The target is the bacterial ferric uptake regulation protein.

Target sequence: MERKTRQYQAIFEVIAYGGRPLLAQEIQELAAKTVPQLSLATVYRQIKSLLEDSSIRQVQLPGQNPRYEIGSHEHDHDHGHHHYFQCRRCEKVFDVPTCPGNLDKLAPAGFMVEDHEIILYGRCGACVGQTAE

Starting minibinder sequence: HRVLSPGFRLRVVITAEDDAGNEAIYVVDWRGGRWYARALRYHPRLRDTAERLIAVARALVDLFQPDESAGEARIRVRVRLR

The predicted pose of the binder on its target:
């Protein structure tokens, strides 16, 4: 525990307080405010370490580079459903806490839903304000 | 049930994939004040009707409440079947 570097701590805090899944480049830019000249290679190395100890988790949207957010310490079945919103203008990704619940109604007879992913696409609050109503 | 405005456009893409590599892809659109549903790819054992697919899309609208002020929205649903 005492062997964590200033770089490691800065990267973890950016992810932990980021409030949304962040790209490695976004993590680098935010952490550089605290640790100047932080390389992207260092960010990826620290991300690997944080993934290995489950402090963070990877978020993968179709056809995009991975994003990272604070991990769940609880092993639970909630990890089997991933609900995200992506803004079509700024491309930021946000967690959607609402769960549709019983998705078995989407499965045809003779099938059982093993897991699901739901991704919403629209404009976030900041981008809706710019486009005017 | 929430009523969408005729000027709003919503696309719901539903993909269902099983362990055998079979895949169904459905598209449900709200545009011009009407619902439309079609299959882009059929699964050998799945035969959904337009009515059922539209009902799923309506349930997703009720649950997620897409913001109509953006003029358009899209929902992507991916389901893995066993």
């Amino acid at each position: 525990m005492e062997r964590k570097t200033r770089q490691y701590q800065a990267i973890f805090e950016v992810i932990a307080y980021g409030g949304r899944p962040l790209l490695a480049q976004e993590i680098q830019e935010l952490a550089a405010k605290t640790v100047p000249q932080l390389s992207l290679a260092t960010v990826y190395r620290q991300i690997k370490s944080l993934l290995e100890d489950s402090s963070i988790r990877q978020v993968q949207l179709p056809g995009q580079n991975p994003r990272y957010e604070i991990g769940s310490h609880e092993h639970d079945h909630d990890h089997g459903h991933h609900h995200y919103f992506q803004c079509r203008r700024c491309e930021k990704v946000f967690d959607v806490p609402t769960c549709p619940g019983n998705l078995d109604k989407l499965a045809p007879a003779g099938f059982m839903v093993e897991d699901h992913e739901i991704i919403l696409y629209g404009r976030c609050g900041a981008c809706v304000g710019q486009t005017a109503e | 049930h929430r009523v969408l405005s005729p000027g709003f456009r919503l696309r719901v893409v539903i993909t269902a994939e099983d362990d055998a590599g079979n895949e169904a892809i459905y598209v449900v659109d709200w545009r011009g004040g009407r619902w439309y549903a079609r299959a882009l790819r059929y699964h050998p054992r799945l035969r959904d009707t337009a009515e059922r697919l539209i009902a799923v899309a309506r349930a997703l609208v009720d649950l997620f409440q897409p913001d109509e002020s953006a003029g358009e929205a899209r929902i992507r649903v991916r389901v893995r079947l066993r």

All structures and binding effects described here are computed, and none has been measured.

Introducing V77W+R80Y into the starting binder lowers predicted affinity. Both positions lie on binder strand 4, where V77 packs against target I118, while R80 forms backbone hydrogen bonds with target E114 and D115 and a salt bridge with D115. Tyrosine cannot keep that charge pair, and tryptophan may be too bulky, but the variant has no reliable modelled placement in which to check either idea.

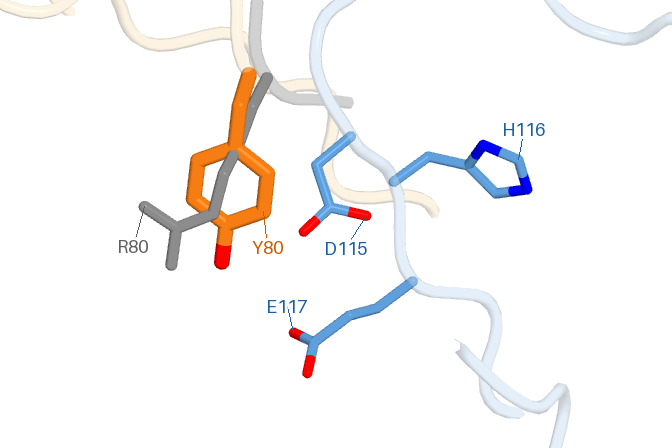
R80Y near target D115, H116 and E117, with the old side chain in gray, the new one in orange and target residues in blue. The close-ups each come from a single predicted structure, whose polar contacts are dashed; the text follows the consensus of the predictions, so the two can differ.

With A70T, predicted binding is essentially unchanged. This binder loop position rests against target R123 as either alanine or threonine, so the larger, more polar side chain finds no new partner. Elsewhere, binder H43 loses contact with target F111. The change is not kept.

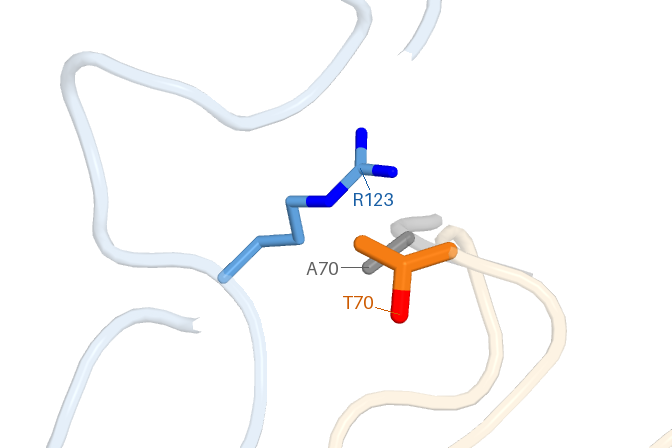
A70T beside target R123.

R52I+I75F gives a predicted loss against the starting design. R52, in binder helix 1, originally hydrogen bonds to the backbone of target K105, and I75 on strand 4 meets target L120. An isoleucine side chain cannot donate that hydrogen bond, and phenylalanine needs more room. Either could matter, but the new binding arrangement is uncertain.

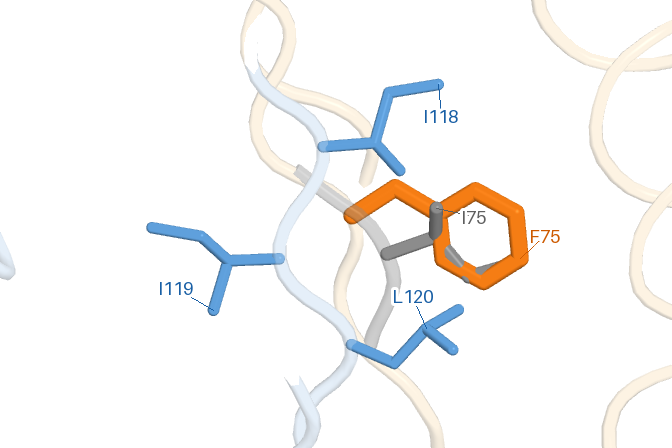
I75F with target I118, I119 and L120.

Predicted affinity also falls with I75L alone. Leucine matches isoleucine in size and hydrophobicity but branches farther from the backbone, and the design no longer docks convincingly. The beta-branched isoleucine may better support the strand or fit against target L120. The starting sequence remains the best design so far.

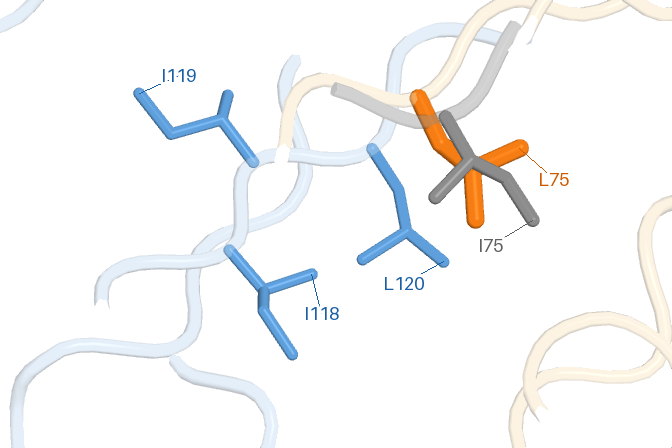
I75L alongside target I118, I119 and L120.

F64I+A70K leaves predicted binding about the same. In the starting design, F64 reaches from binder helix 1 into a hydrophobic patch formed by target V96, I118 and L120. I64 has no persistent contact, while K70 exchanges the packing on target R123 for a backbone hydrogen bond to target R88. Because the binder sits differently, the result does not show that isoleucine can replace phenylalanine in the original arrangement. Neither change is retained.

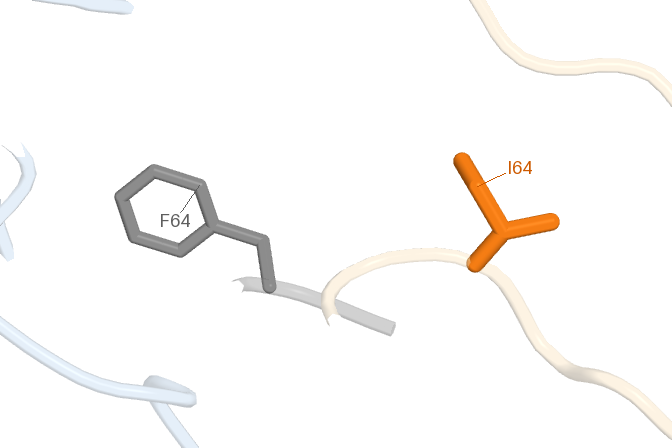
F64I with the old binder laid onto the new pose and no target residue near enough to draw.

The modelled interaction gets much weaker with R76N+V77R. Binder R76 had touched target P62 and paired through its backbone with target I119, while V77 lay against target I118. The variant cannot be placed with confidence. A charged arginine facing a hydrophobic side chain is a plausible cause, although its effect cannot be separated from that of R76N.

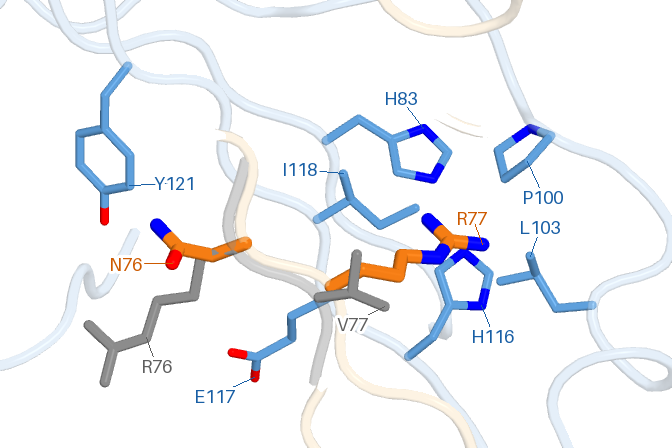
R76N+V77R laid onto the earlier design's pose, with target residues including H116, E117, I118 and Y121.

Predicted affinity rises with L63V+R74D. On binder strand 4, D74 preserves the backbone hydrogen bond and packing with target Y121 and adds a salt bridge to target R88. Replacing a positive charge with a negative one near that arginine probably helps, though the change is not tested alone. On the helix, the smaller V63 keeps target P100 but gives up T98, and binder F64 now also reaches P100. Binder H43 and R45 lose their packing on target F111, as does L46 on target P108. Both changes are carried forward.

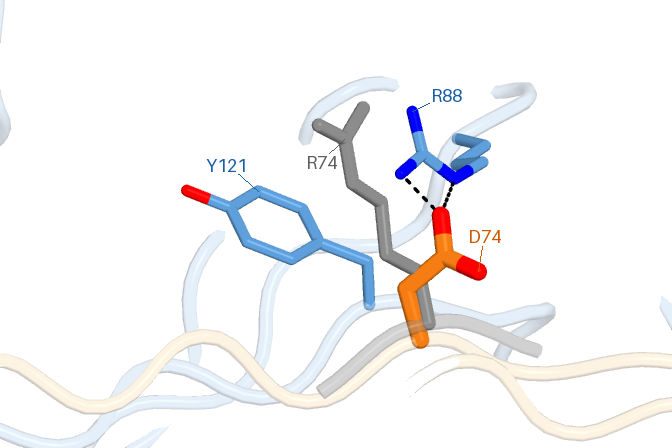
R74D with target R88 and Y121.

On this new background, R45K+F64K produces a large predicted loss. Binder loop residue R45 only grazes target F111, and lysine preserves its charge. F64, in contrast, lies against target V96, T98, P100, I118 and L120. Putting a charge into that mostly nonpolar patch seems the likelier problem, although no dependable model of the complex emerges.

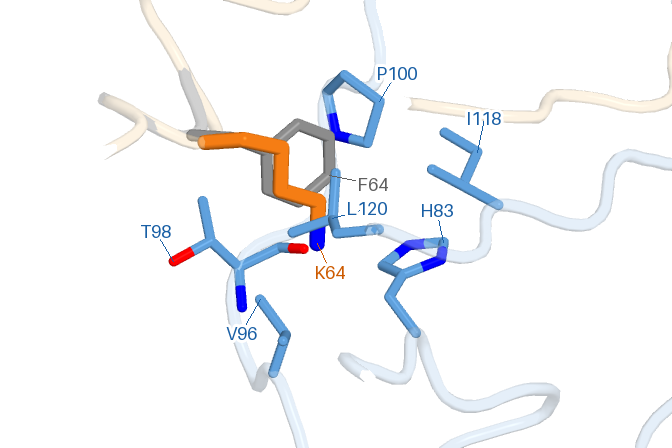
F64K laid onto the earlier design's pose, among target H83, V96, T98, P100, I118 and L120.

For F64V+L81M, predicted affinity is far lower. Valine has much less surface to offer the patch that F64 covers. Near the end of binder strand 4, methionine replaces a leucine nestled against target A107, P108, F111 and V113. The resulting placement is unresolved, but since both substitutes are nonpolar, hydrophobicity alone appears insufficient at one or both sites.

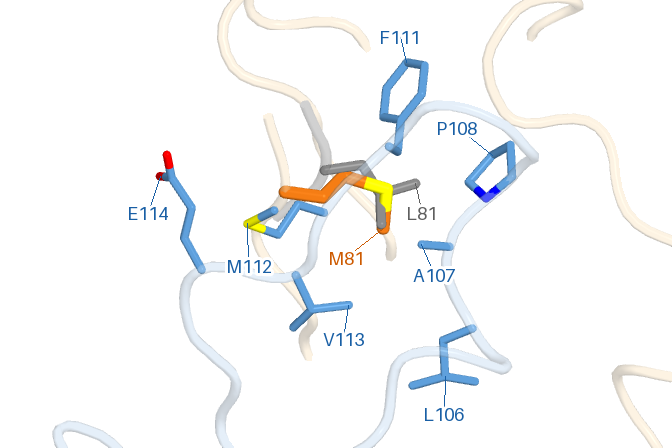
L81M with nearby target residues including A107, P108, F111 and V113.

A55I+V77W sharply reduces predicted binding. A55 in the binder helix has no stable target partner, whereas V77 contacts target I118, and the variant settles into no trustworthy arrangement. Both designs containing W77 fare poorly, as does the one with R77. This suggests a site suited to a compact hydrophobic residue, although each of those designs carries a second change.

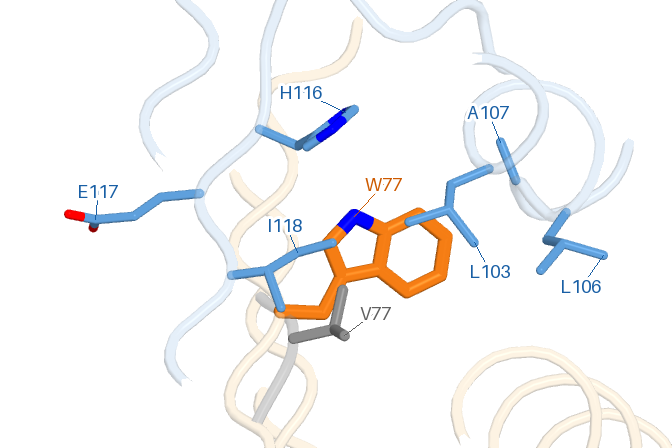
V77W among target L103, L106, A107, H116, E117 and I118.

With F64W+E72K, predicted affinity falls steeply. W64 contacts target F85 and L120 but loses V96, T98, P100 and I118, so the larger ring covers less of the original patch. On binder strand 4, E72 had only brushed target G122, and K72 now brings a positive charge close to target R88. Poorer packing and repulsion may both contribute, despite a new contact between binder D18 and target F111.

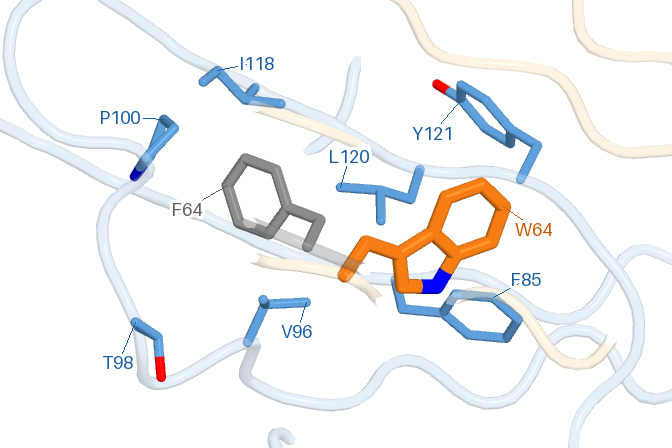
F64W with target residues including F85, V96, P100, I118 and L120.

D74E improves predicted binding. Glutamate makes the same salt bridge to target R88 as aspartate, along with the same backbone hydrogen bond and packing with target Y121, while binder I75 loses its contact with target L120. These contacts do not explain the gain, though the extra methylene may let the charges meet with less strain. E74 joins V63 in the best design so far.

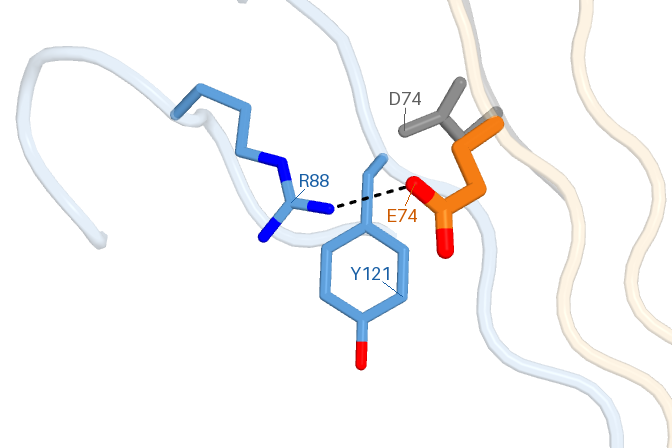
D74E next to target R88 and Y121.

A large predicted loss follows from D48W+L81T. In a binder loop, W48 packs against target A107 and P108, where aspartate had scarcely reached P108. T81 keeps target F111 and V113 but lets go of A107 and P108. Binder V79 also loses target L106, and binder R52 loses a hydrogen bond to the A107 backbone. Added packing on target T98 and L120 does not compensate. The smaller, polar threonine may fill the leucine site poorly, but W48 could share responsibility.

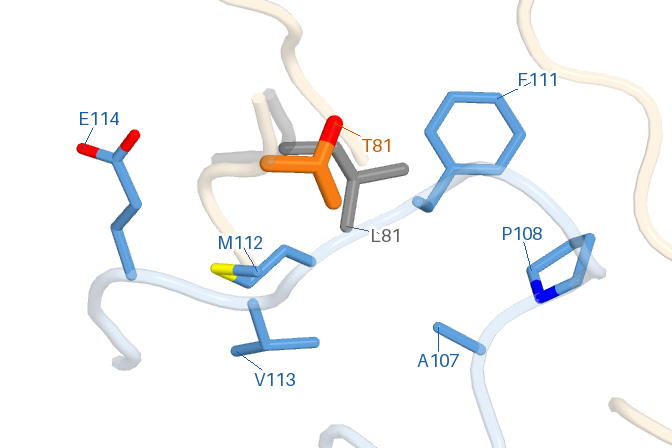
L81T with target residues including A107, P108, F111 and V113.

The modelled interaction gets stronger with D48V+S69R. Both binder loop positions previously made only glancing contact. V48 now packs against target L106, and R69 against target V128, presumably through the aliphatic part of its side chain. Binder I14, D18 and L60 gain contacts with target L106, F111 and P100, respectively. The broader packing appears to outweigh the loss of binder R52's hydrogen bonds to the target K105 and L106 backbone and of L81's contact with target P108. Both changes are kept, with their separate contributions unknown.

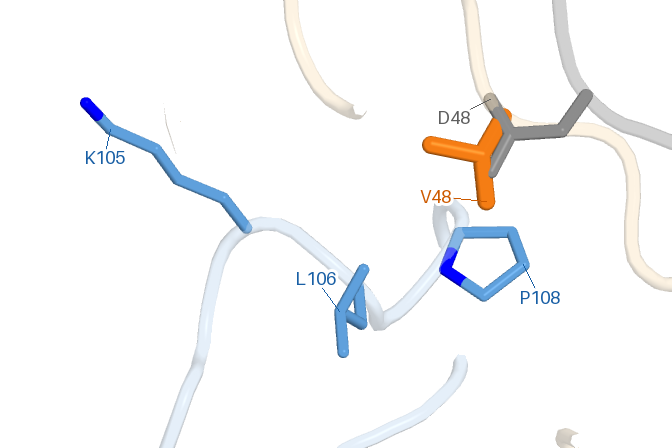
D48V near target K105, L106 and P108.

Adding A70E lowers predicted affinity. The glutamate still rests on target R123, without forming a salt bridge, and adds a hydrogen bond to the backbone of target G129. Binder R52 and A55 also gain contacts with target K105. The loss is not evident from these contacts, though partly removing a charged group from water could carry a cost. Alanine stays.

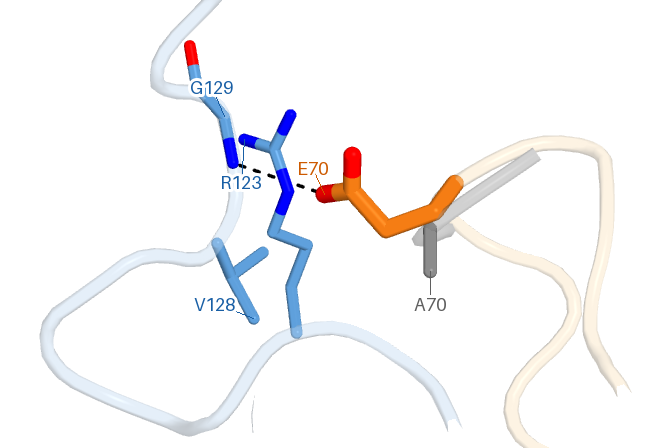
A70E with target R123, V128 and G129.

L60Y makes the modelled interaction far weaker. L60 in the binder helix sits against target P100, whereas tyrosine contacts target L106 and I118 in a shifted complex. Binder I14 and V48 come away from target L106, D18 leaves target F111, and binder E17 approaches the like-charged target E114. The larger ring seems to displace the binder, and new contacts with target P108 and F111 do not make up for it.

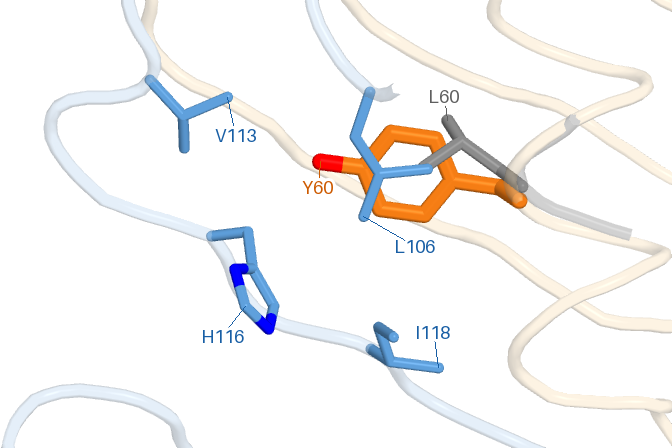
L60Y with the old binder laid onto the new pose, showing target L106, V113, H116 and I118.

Predicted binding is greatly reduced by D18G+F64S. D18 on binder strand 1 had touched target F111, and F64 had covered target V96, P100, I118 and L120. Neither replacement holds a lasting contact. The binder shifts, breaking the salt bridge from E74 to target R88 and the packing of A70 on target R123. Removal of the aromatic ring is a likely contributor, although glycine may also loosen its strand.

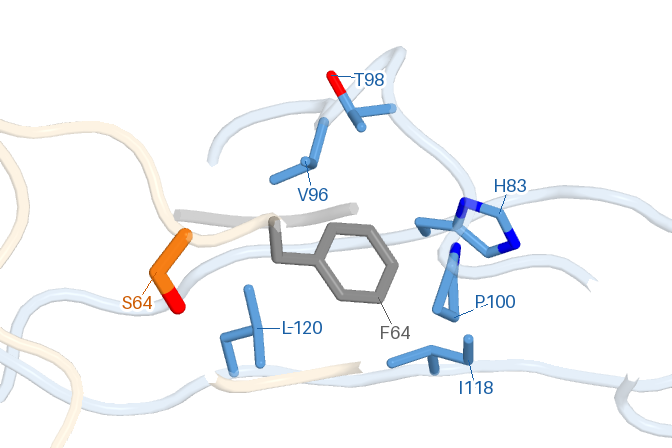
F64S with target H83, V96, T98, P100, I118 and L120.

R80K has no clear effect on predicted affinity. Lysine retains the backbone hydrogen bonds to target E114 and D115 and packs against E114, but lacks arginine's salt bridges to both. Those charge pairs therefore seem to add little when the strand pairing and a long positive side chain remain. The best design so far keeps R80.

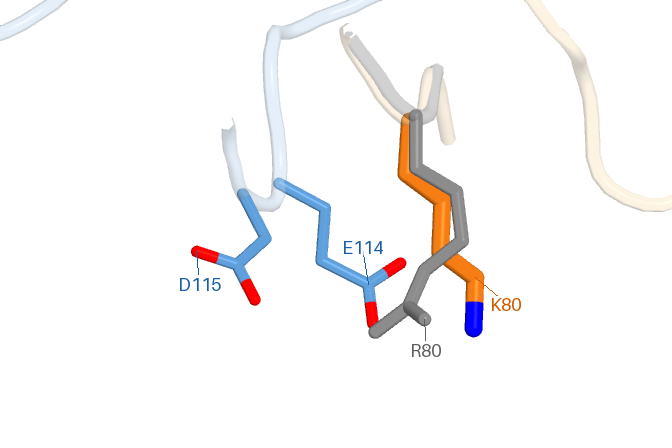
R80K beside target E114 and D115.

With V12I+R47F, predicted binding holds about level. Position 12 on binder strand 1 has no consistent target contact with either side chain, and loop position 47 only skims target P108 before and after. Binder A55 gains a contact with target K105, while R82 loses its packing on target M112. The added hydrophobic surface apparently lies too far from the target to help, and neither change is adopted.

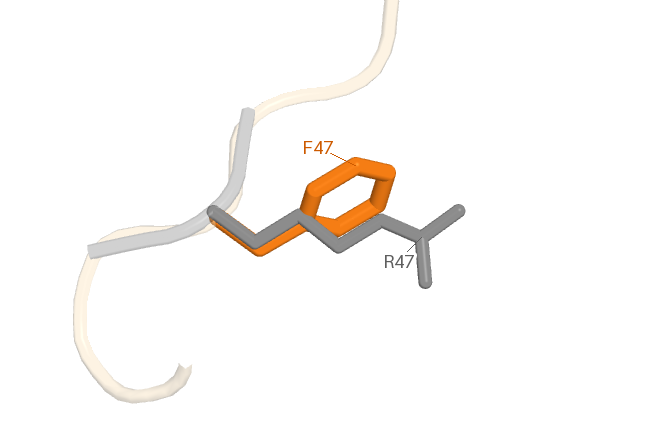
R47F, with no target residue close enough to be drawn.

The best design overall carries D48V+L63V+S69R+R74E relative to the start. Its predicted affinity is far higher, and its interface is modelled with confidence.

Final sequence: HRVLSPGFRLRVVITAEDDAGNEAIYVVDWRGGRWYARALRYHPRLRVTAERLIAVARALVDVFQPDERAGEAEIRVRVRLR

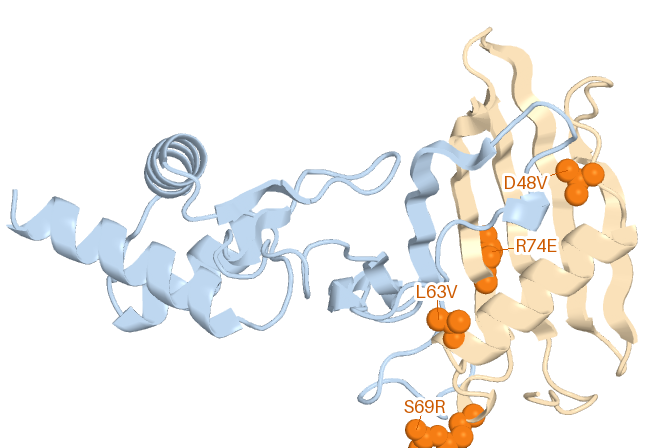
The whole final complex, with the target in pale blue, the binder in pale orange and side chains that differ from the start as orange spheres.

The predictions favor a binder whose strand 4 pairs with the target strand from M112 to Y121, using the backbone of binder positions 74, 76, 78, 80 and 82. Between these, the favored design has branched hydrophobic residues: isoleucine at 75, valine at 77 against target I118, valine at 79 against target L106 and V113, and leucine at 81 against target A107, F111 and V113. Position 74 does best with an acidic side chain facing target R88, and glutamate is preferred to aspartate. Position 80 accepts arginine or lysine.

On the binder helix, the predictions favor phenylalanine at 64 over target V96, P100, I118 and L120, supported by L60 and V63 against target P100 and V56 against target L106. In the binder loops, they favor the pair V48 and R69, which reach target L106 and V128, and a small neutral residue at 70.

The single changes to avoid on predicted affinity are L60Y, A70E and I75L. Paired changes also argue, less directly, against bulk or charge at 77, methionine or threonine at 81, and a positive residue at 72 near target R88. Every design that replaces F64 shows a large predicted loss except one, which docks differently and gains nothing.